# Reading a nanobody interface on RNA-binding protein S4

The target is RNA-binding protein S4 from Actinomycetes, and the binder is a nanobody, a single antibody domain that makes contact mostly through three loops, CDR1 to CDR3. No laboratory test stands behind any of this: the structures are computed, and so is every effect on binding.

Target sequence: MARLDSWLWAVRMYKTRSMATAAVRGGHVRVDDKLAKASQHVVTGQKVRLRKEQDEKLLEVVDPTLEKRVGAPLAQAAYIDRTPEKPPPINEMTGRVAVRDRGTGRPTKRDRRAIEKLRGRD

Starting binder sequence: EVQLQESGGGLVQAGGSLRLSCAASGSLFNILITGWYRQAPGKQREVVAVIQSSGNTDYVDSVKGRFTISRDNAKNTVYLQMNSLKPEDTAVYYCNVTYKGSVGGNEWGKGTLVTVSS

This is the structural model for those sequences.
Amino acid sequence: MARLDSWLWAVRMYKTRSMATAAVRGGHVRVDDKLAKASQHVVTGQKVRLRKEQDEKLLEVVDPTLEKRVGAPLAQAAYIDRTPEKPPPINEMTGRVAVRDRGTGRPTKRDRRAIEKLRGRD
Amino acid sequence: EVQLQESGGGLVQAGGSLRLSCAASGSLFNILITGWYRQAPGKQREVVAVIQSSGNTDYVDSVKGRFTISRDNAKNTVYLQMNSLKPEDTAVYYCNVTYKGSVGGNEWGKGTLVTVSS
């Protein structure tokens, strides 16, 4: 079993081990929804969540034994990328949020027309 | 649905050879990578060899020069030729395919046991 920071470097999530350690210590990495420690070891099946700038990745650990950086094909094989595809930013939120009044759960006919105009405008 | 079935495992003396097969059935669209993995008793699963959809291969250092991964697209089968086997190669061997979709997905085989006696 590899240390989390070594593993993240090994599977090419960070360019250097120091960057991986800094990311873990800086609170940008969670394992099974808990804030990670750099010294903890990875185990098959763990869910590793990375926050990198404006991006987020969710990885399921497959091979927790990699401690040294490997080529891209092996790195890709050491985890399963479970990251959901990002939704369309504006249309999906407008369609769900703009029509809902708290407590009713159902939009009025007028609210529905406003949503249809927004979706049609792009 | 994709189903994977490994075969070709067995008992072999050190220095011997085995060829593993991973036959796939069902729809295999958007395959990113196919790989062989192994898990020895009491140990974690580790990657052994991979083949990308492009045909590019890679191997962990412990098997380089001894193992060869290959693919027969007409049969939807991936092979692992294992030569110069050592007792430390003893494990259950699994194949896995990873594919692209709205959320990344994968399928595992049931595994085939390889035992290498000293």

Residues are numbered straight along each chain as shown, not by an antibody numbering scheme.

## The site and the starting contacts

The modelled site centers on a short target helix carrying Pro73, Leu74, Gln76 and Ala77. Beside it lie a strand with Ile80 and loops that include Val62, Asp63, Pro64 and Arg82. Much of this surface is nonpolar, with polar groups around it.

In the starting design, the binder's CDR2 residues Val50, Gln52 and Asp58 lie against the target's Pro73, and Val50 and Asp58 also reach Leu74. Ile33 in CDR1 meets Pro73 too, while Asn106 in CDR3 covers Ile80. The binder's framework adds Tyr37, Gln44, Val47 and Trp108, which hold the region from Val62 to Pro64 and its surroundings.

## CDR2 over Pro73 and Leu74

The first step puts valine in place of Asp58, in the binder's CDR2. When this valine is introduced, the complex with the target is predicted to be far weaker, so the parent stays as it was. Asp58 rests against the target's Pro73 and Leu74, and the model finds no placement for the variant that it trusts. Valine is nonpolar, like those two neighbors, so the contacts alone don't explain the loss.

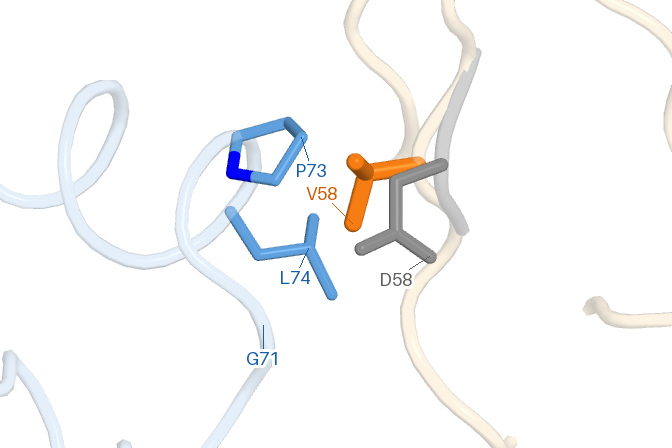
Valine in place of Asp58, near the target's Gly71, Pro73 and Leu74, with the old side chain gray, the new one orange and the target's residues blue. Here and below, any dashes link polar atoms that lie close in one sampled model; only those that persist from model to model count as bonds in the text.

The next step puts asparagine at the same position, again as a single swap. The Asp58 to asparagine change seems to hurt, and the predicted loss is again large; the parent is kept. Asparagine is close to aspartate in size but has no charge, which suggests that the charge matters here. The known contacts, with Pro73 and Leu74, don't show why, and the variant has no reliable modelled position to consult.

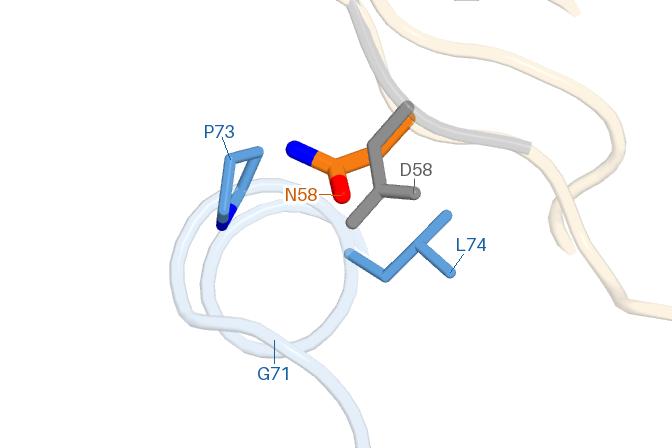
Asparagine in place of Asp58, near the target's Gly71, Pro73 and Leu74.

Now two swaps come together: methionine in place of Val50 in CDR2, and proline in place of Gly105 in CDR3. The pair hurts binding badly in the prediction, and the parent stands. Val50 sits on the target's Pro73 and Leu74, whereas Gly105 has no lasting contact. Methionine is longer than valine and may not fit the same space, but proline could equally be at fault by stiffening the loop.

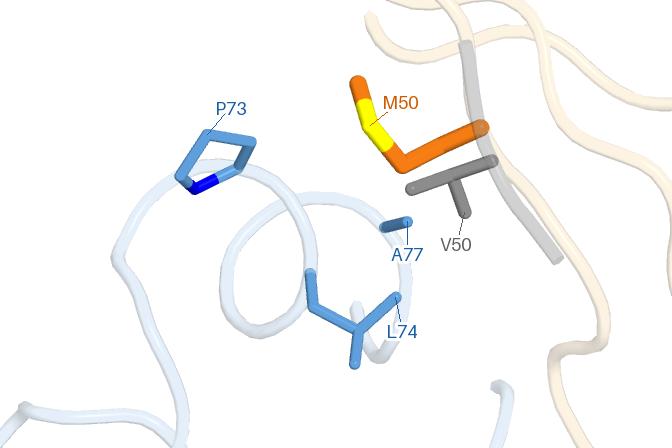
Methionine in place of Val50, near the target's Pro73, Leu74 and Ala77.

## CDR1 and CDR3 on either side

This step has three swaps: leucine in place of Ile33 in CDR1, serine in place of Asp58 in CDR2, and glutamate in place of Val103 in CDR3. Together they make binding much weaker by the model's estimate, and the parent doesn't change. Ile33 had touched the target's Pro73, Asp58 had covered Pro73 and Leu74, and Val103 had no steady partner. Serine removes the charge at position 58, as asparagine did, but the three effects can't be separated.

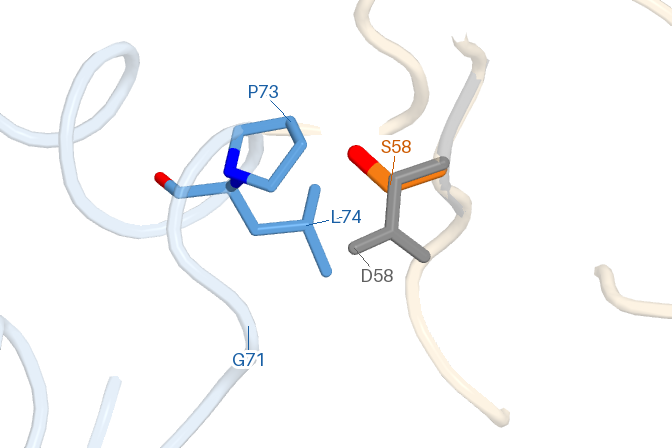
Serine in place of Asp58, near the target's Gly71, Pro73 and Leu74.

Another triple follows: leucine in place of Ile33, histidine in place of Tyr59 in CDR2, and glutamate in place of Asn106 in CDR3. Here's what the trio is predicted to do to this binder: it lowers affinity, plainly though less drastically, and the parent remains. Before the change, Ile33 met the target's Pro73, Tyr59 only grazed Leu74, and Asn106 lay against Ile80. A charged glutamate is a poor match for nonpolar Ile80, which may contribute, though nothing here isolates it.

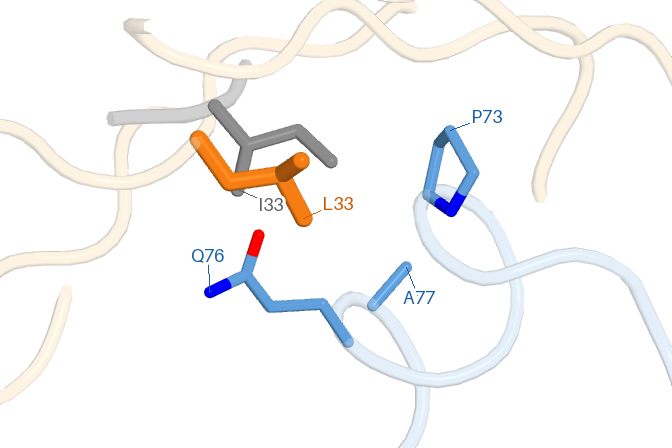
Leucine in place of Ile33, near the target's Pro73, Gln76 and Ala77.

## The start of CDR3 and the helix

Next comes a single swap, isoleucine in place of Thr98, at the start of the binder's CDR3. When isoleucine is introduced, the complex with the target is predicted to be far tighter, and this design becomes the new parent. Thr98 had no steady contact with the target; Ile98 rests against Ala77 on the helix. The likely reason is simple: a larger, nonpolar side chain gives Ala77 a nonpolar partner. Because nothing else changed, the predicted gain belongs to this swap.

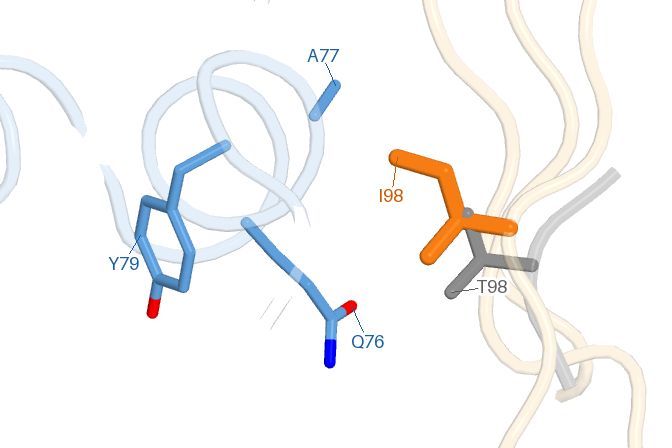
Isoleucine in place of Thr98, near the target's Gln76, Ala77 and Tyr79.

On that parent, three swaps arrive at once: glutamine in place of Ile33, glutamine in place of Asp58, and leucine in place of Asn106. The combined change seems to do almost nothing to predicted binding, so the parent is kept. Gln33 lightly meets the target's Pro73 and Gln76, Gln58 covers Gly71 as well as Pro73 and Leu74, and Leu106 loses its hold on Ile80. Gains and losses may be canceling out. This also tempers the idea about charge, since an uncharged residue at position 58 is tolerated in this company.

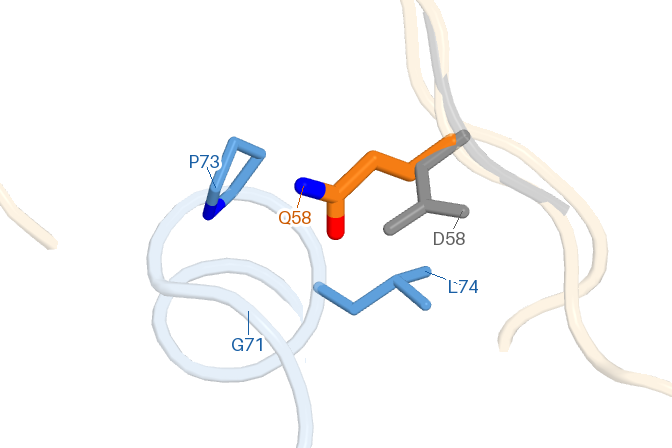
Glutamine in place of Asp58, near the target's Gly71, Pro73 and Leu74.

## The rim of the three loops

This step changes one residue in each loop: lysine in place of Leu32 in CDR1, threonine in place of Asn56 in CDR2, and histidine in place of Gly104 in CDR3. Together the swaps help binding in the prediction, and all three are carried into the new parent. Leu32 and Asn56 had no steady contacts; Lys32 now brushes the target's Gln76, and Thr56 brushes Pro73. Gly104 gives up a backbone hydrogen bond to Arg82, while His104 lightly meets Asp81 and Arg82. The small new contacts may outweigh the lost bond, but which swap matters most is unknown.

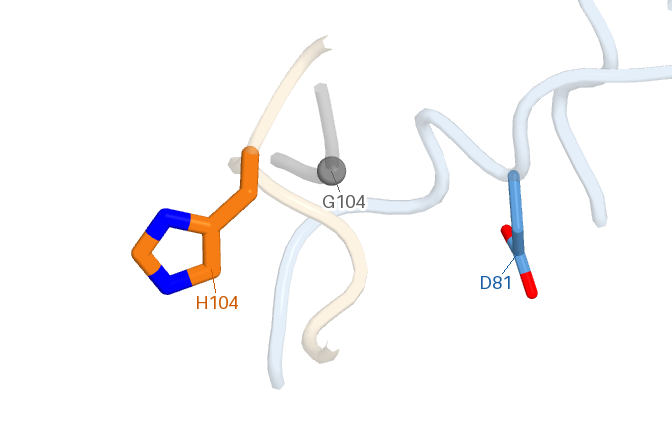
Histidine in place of Gly104, near the target's Asp81.

A single swap follows, leucine in place of Val103 in CDR3. It makes predicted binding essentially no different, and the parent stays. Neither valine nor leucine has a steady contact with the target here, so exchanging one nonpolar side chain for a slightly larger one has little to act on.

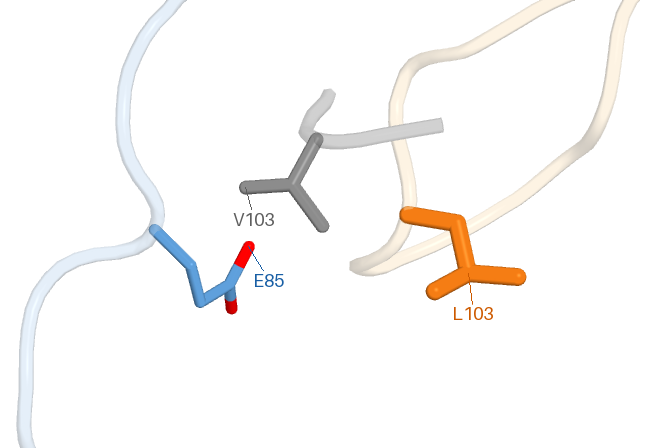
Leucine in place of Val103, near the target's Glu85.

The following step combines aspartate in place of Lys32, aspartate in place of Tyr59, and phenylalanine in place of Ser102 in CDR3. Here's what they do to this binder, as modelled: they keep affinity about the same, and the parent is unchanged. Asp32 forms a hydrogen bond with the target's Gln76, which Lys32 only brushed, and Asp59 grazes Leu74 just as Tyr59 did. Phe102 loses the serine side chain's hydrogen bond to the backbone of Thr83 and leans on Glu85 instead. Elsewhere, the binder's Gln44 gains a hydrogen bond to the target's Thr44. The exchanges may roughly balance.

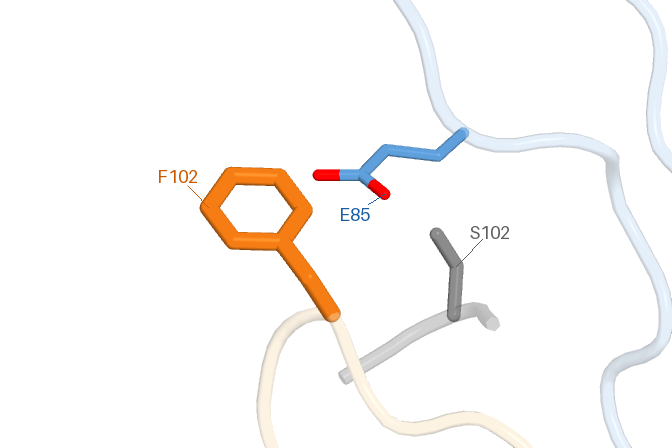
Phenylalanine in place of Ser102, near the target's Glu85.

## CDR2 and CDR1 on the helix again

Three swaps come next: methionine in place of Gln52, leucine in place of Asp58, and arginine in place of Ser102. When they are introduced together, the complex with the target is predicted to be far weaker, and the parent stands. Gln52 and Asp58 had both rested on the target's Pro73, Asp58 also on Leu74, and the Ser102 side chain had bonded to the backbone of Thr83. Arginine brings positive charge close to the target's Arg82, which could repel it, but losing Asp58 may matter as much.

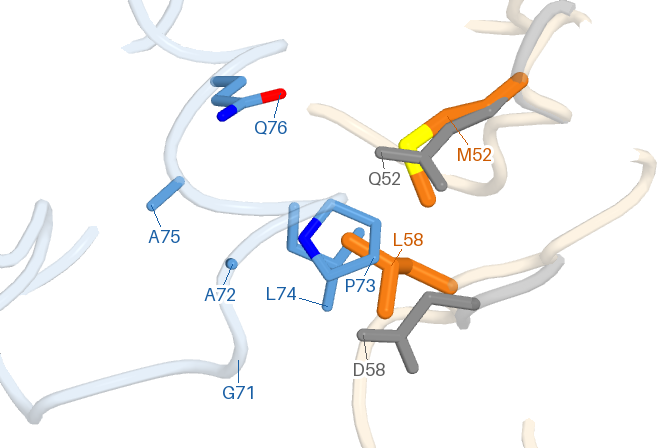
Leucine in place of Asp58 and methionine in place of Gln52, near the target's Pro73, Leu74 and Gln76.

Arginine in place of Val50 is the next swap, made alone. The change seems to hurt, with a large predicted loss, and the parent is kept. Val50 is a compact, nonpolar residue lying against the target's Pro73 and Leu74. Arginine is long and charged, a likely mismatch for that nonpolar spot, and the model can't place the result with confidence.

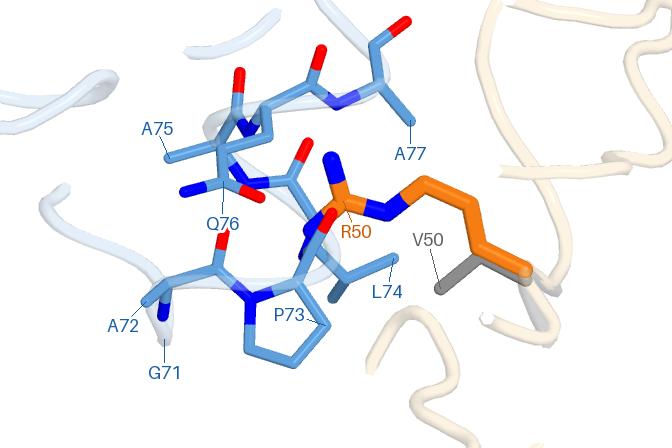
Arginine in place of Val50, near the target's Pro73, Leu74 and Ala77.

Tryptophan in place of Ile33 follows, also alone. The change is close to neutral for binding in the prediction, so the parent remains. Ile33, which in this parent lies against the target's Gln76, gives way to a tryptophan that covers Pro73, and the whole binder shifts. Gln44 gains hydrogen bonds to Thr44, and Ile98 reaches Gln76. In return, Gln52 and Asp58 lose Pro73, and Asn106 loses Ile80. The larger aromatic ring seems to buy its contact at the expense of others.

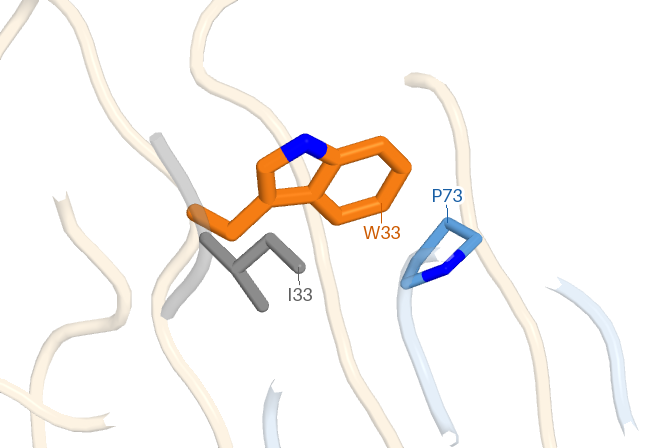
Tryptophan in place of Ile33, near the target's Pro73.

## Positions 33 and 106 together

Here leucine takes the place of Ile33 and glutamine the place of Asn106. The two swaps make binding stronger in the prediction, and both enter the new parent. Leu33 lies against the target's Gln76 and also Ala77, while Gln106 keeps the contact with Ile80. The backbones of the binder's Ser102 and Val103 each gain a hydrogen bond to Arg82. The wider nonpolar contact at Ala77 may help, but the two swaps can't be credited separately.

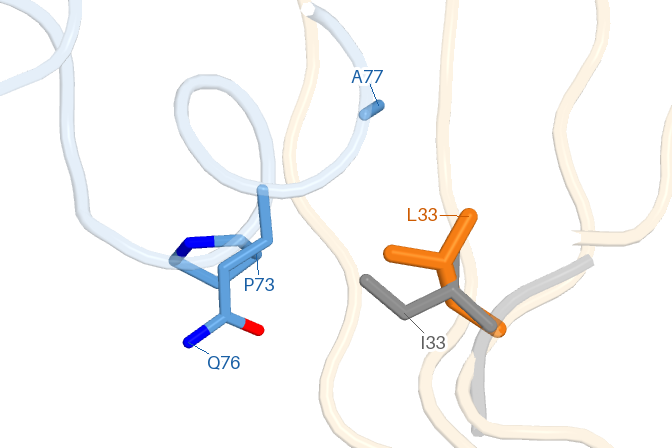
Leucine in place of Ile33, near the target's Pro73, Gln76 and Ala77.

The next step joins phenylalanine in place of Tyr59, phenylalanine in place of Ser102, and alanine in place of Gly105. Here's what the set is expected to do to this binder: it lowers affinity, and the parent is retained. Phe59 still only grazes the target's Leu74. Phe102 lies across Arg82 and Arg119 but loses the backbone hydrogen bond to Arg82. Ala105 no longer meets Ile80, and neither does Gln106. Bulk at position 102 may be disturbing the rest of CDR3, though the swaps aren't isolated.

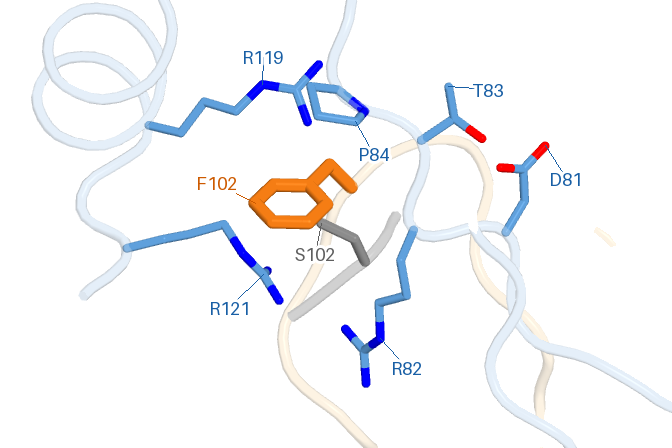
Phenylalanine in place of Ser102, near the target's Arg82, Thr83 and Arg119.

Now leucine replaces Lys32, isoleucine replaces Leu33, and asparagine replaces Gln106. When these three are introduced, the complex with the target is predicted to be weaker, and the parent holds. Leu32 loses the light contact with the target's Gln76. Ile33 moves from Gln76 and Ala77 to Pro73, and Asn106 only skims Ile80 and Arg82. Gln44 gains a hydrogen bond to Thr44, but Gln52 loses its bond to Gln76, Asp58 its contact with Pro73, and Val60 its contact with Leu74. The shorter asparagine may reach Ile80 less well, which would be one part of a shared loss.

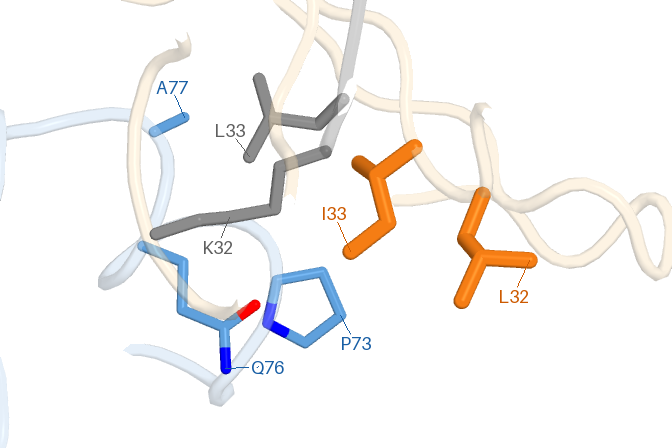
Isoleucine in place of Leu33 and leucine in place of Lys32, near the target's Pro73, Gln76 and Ala77.

## The outer edges of CDR1 and CDR3

Threonine in place of Leu28 in CDR1, isoleucine in place of Gln52, and glycine in place of Ser102 form the next step. The combined change seems to do little or nothing to predicted binding, and the parent stays. Position 28 has no steady contact either way. Ile52 keeps the target's Pro73 but loses the hydrogen bond to Gln76. Gly102 keeps its backbone bond to Arg82 without the side-chain contact, and Val50 gains Ala77. That new nonpolar contact may offset the losses.

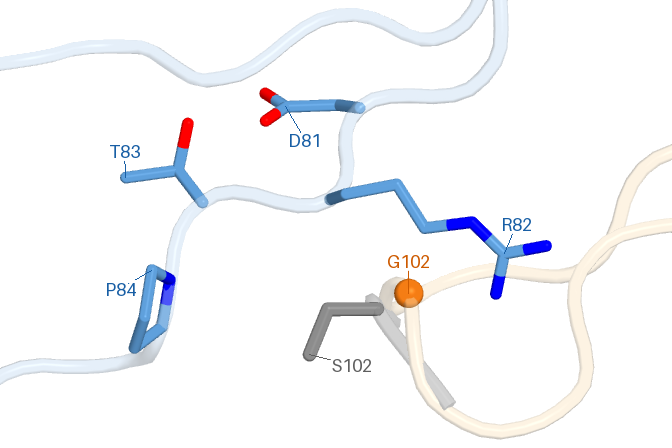
Glycine in place of Ser102, near the target's Arg82, Thr83 and Pro84.

## The best design

That was the last step. The best design is the parent with Leu33 and Gln106, which also carries Ile98, Lys32, Thr56 and His104. It is predicted to bind far more tightly than the starting design, through an interface the model places with confidence.

Final binder sequence: EVQLQESGGGLVQAGGSLRLSCAASGSLFNIKLTGWYRQAPGKQREVVAVIQSSGTTDYVDSVKGRFTISRDNAKNTVYLQMNSLKPEDTAVYYCNVIYKGSVHGQEWGKGTLVTVSS

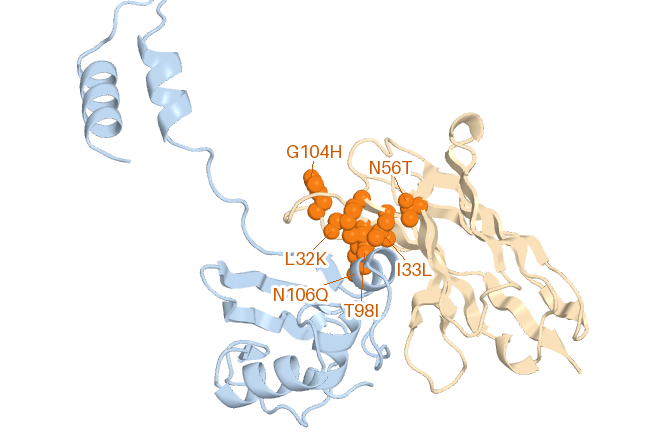
The whole final complex, with the target pale blue, the binder pale orange, and the side chains that differ from the start shown as orange spheres.

## What this target wants from a binder

The predictions favor a compact, nonpolar center over the target's helix. At position 98, isoleucine against Ala77 has the clearest support, as a single swap with a large predicted gain. Position 50 favors valine on Pro73 and Leu74: arginine alone is costly, and methionine fares badly in company.

Position 58 favors aspartate. Valine and asparagine each cost a great deal alone, though glutamine is tolerated alongside other swaps, and the contacts don't fully explain the preference. Position 33 accepts several side chains, with leucine doing best when paired with glutamine at position 106, where the side chain should be long enough to cover Ile80 and probably uncharged.

Around the edge, the needs are polar and looser. Gln52 can bond to Gln76, yet isoleucine there is tolerated in company. Lys32, Thr56 and His104 are favored only as a group. Near Arg82, a small residue at position 102 lets the CDR3 backbone make its hydrogen bonds; phenylalanine gives mixed results there, and arginine appears only in a combination that fares very badly. The framework residues Tyr37, Gln44, Val47 and Trp108 hold the region around Val62 to Pro64 throughout and were never varied, so keeping them is the cautious choice.

What to avoid, on these predictions, is long or charged side chains at position 50, casual replacement of Asp58, and bulk in CDR3 that costs the contacts with Ile80 and Arg82.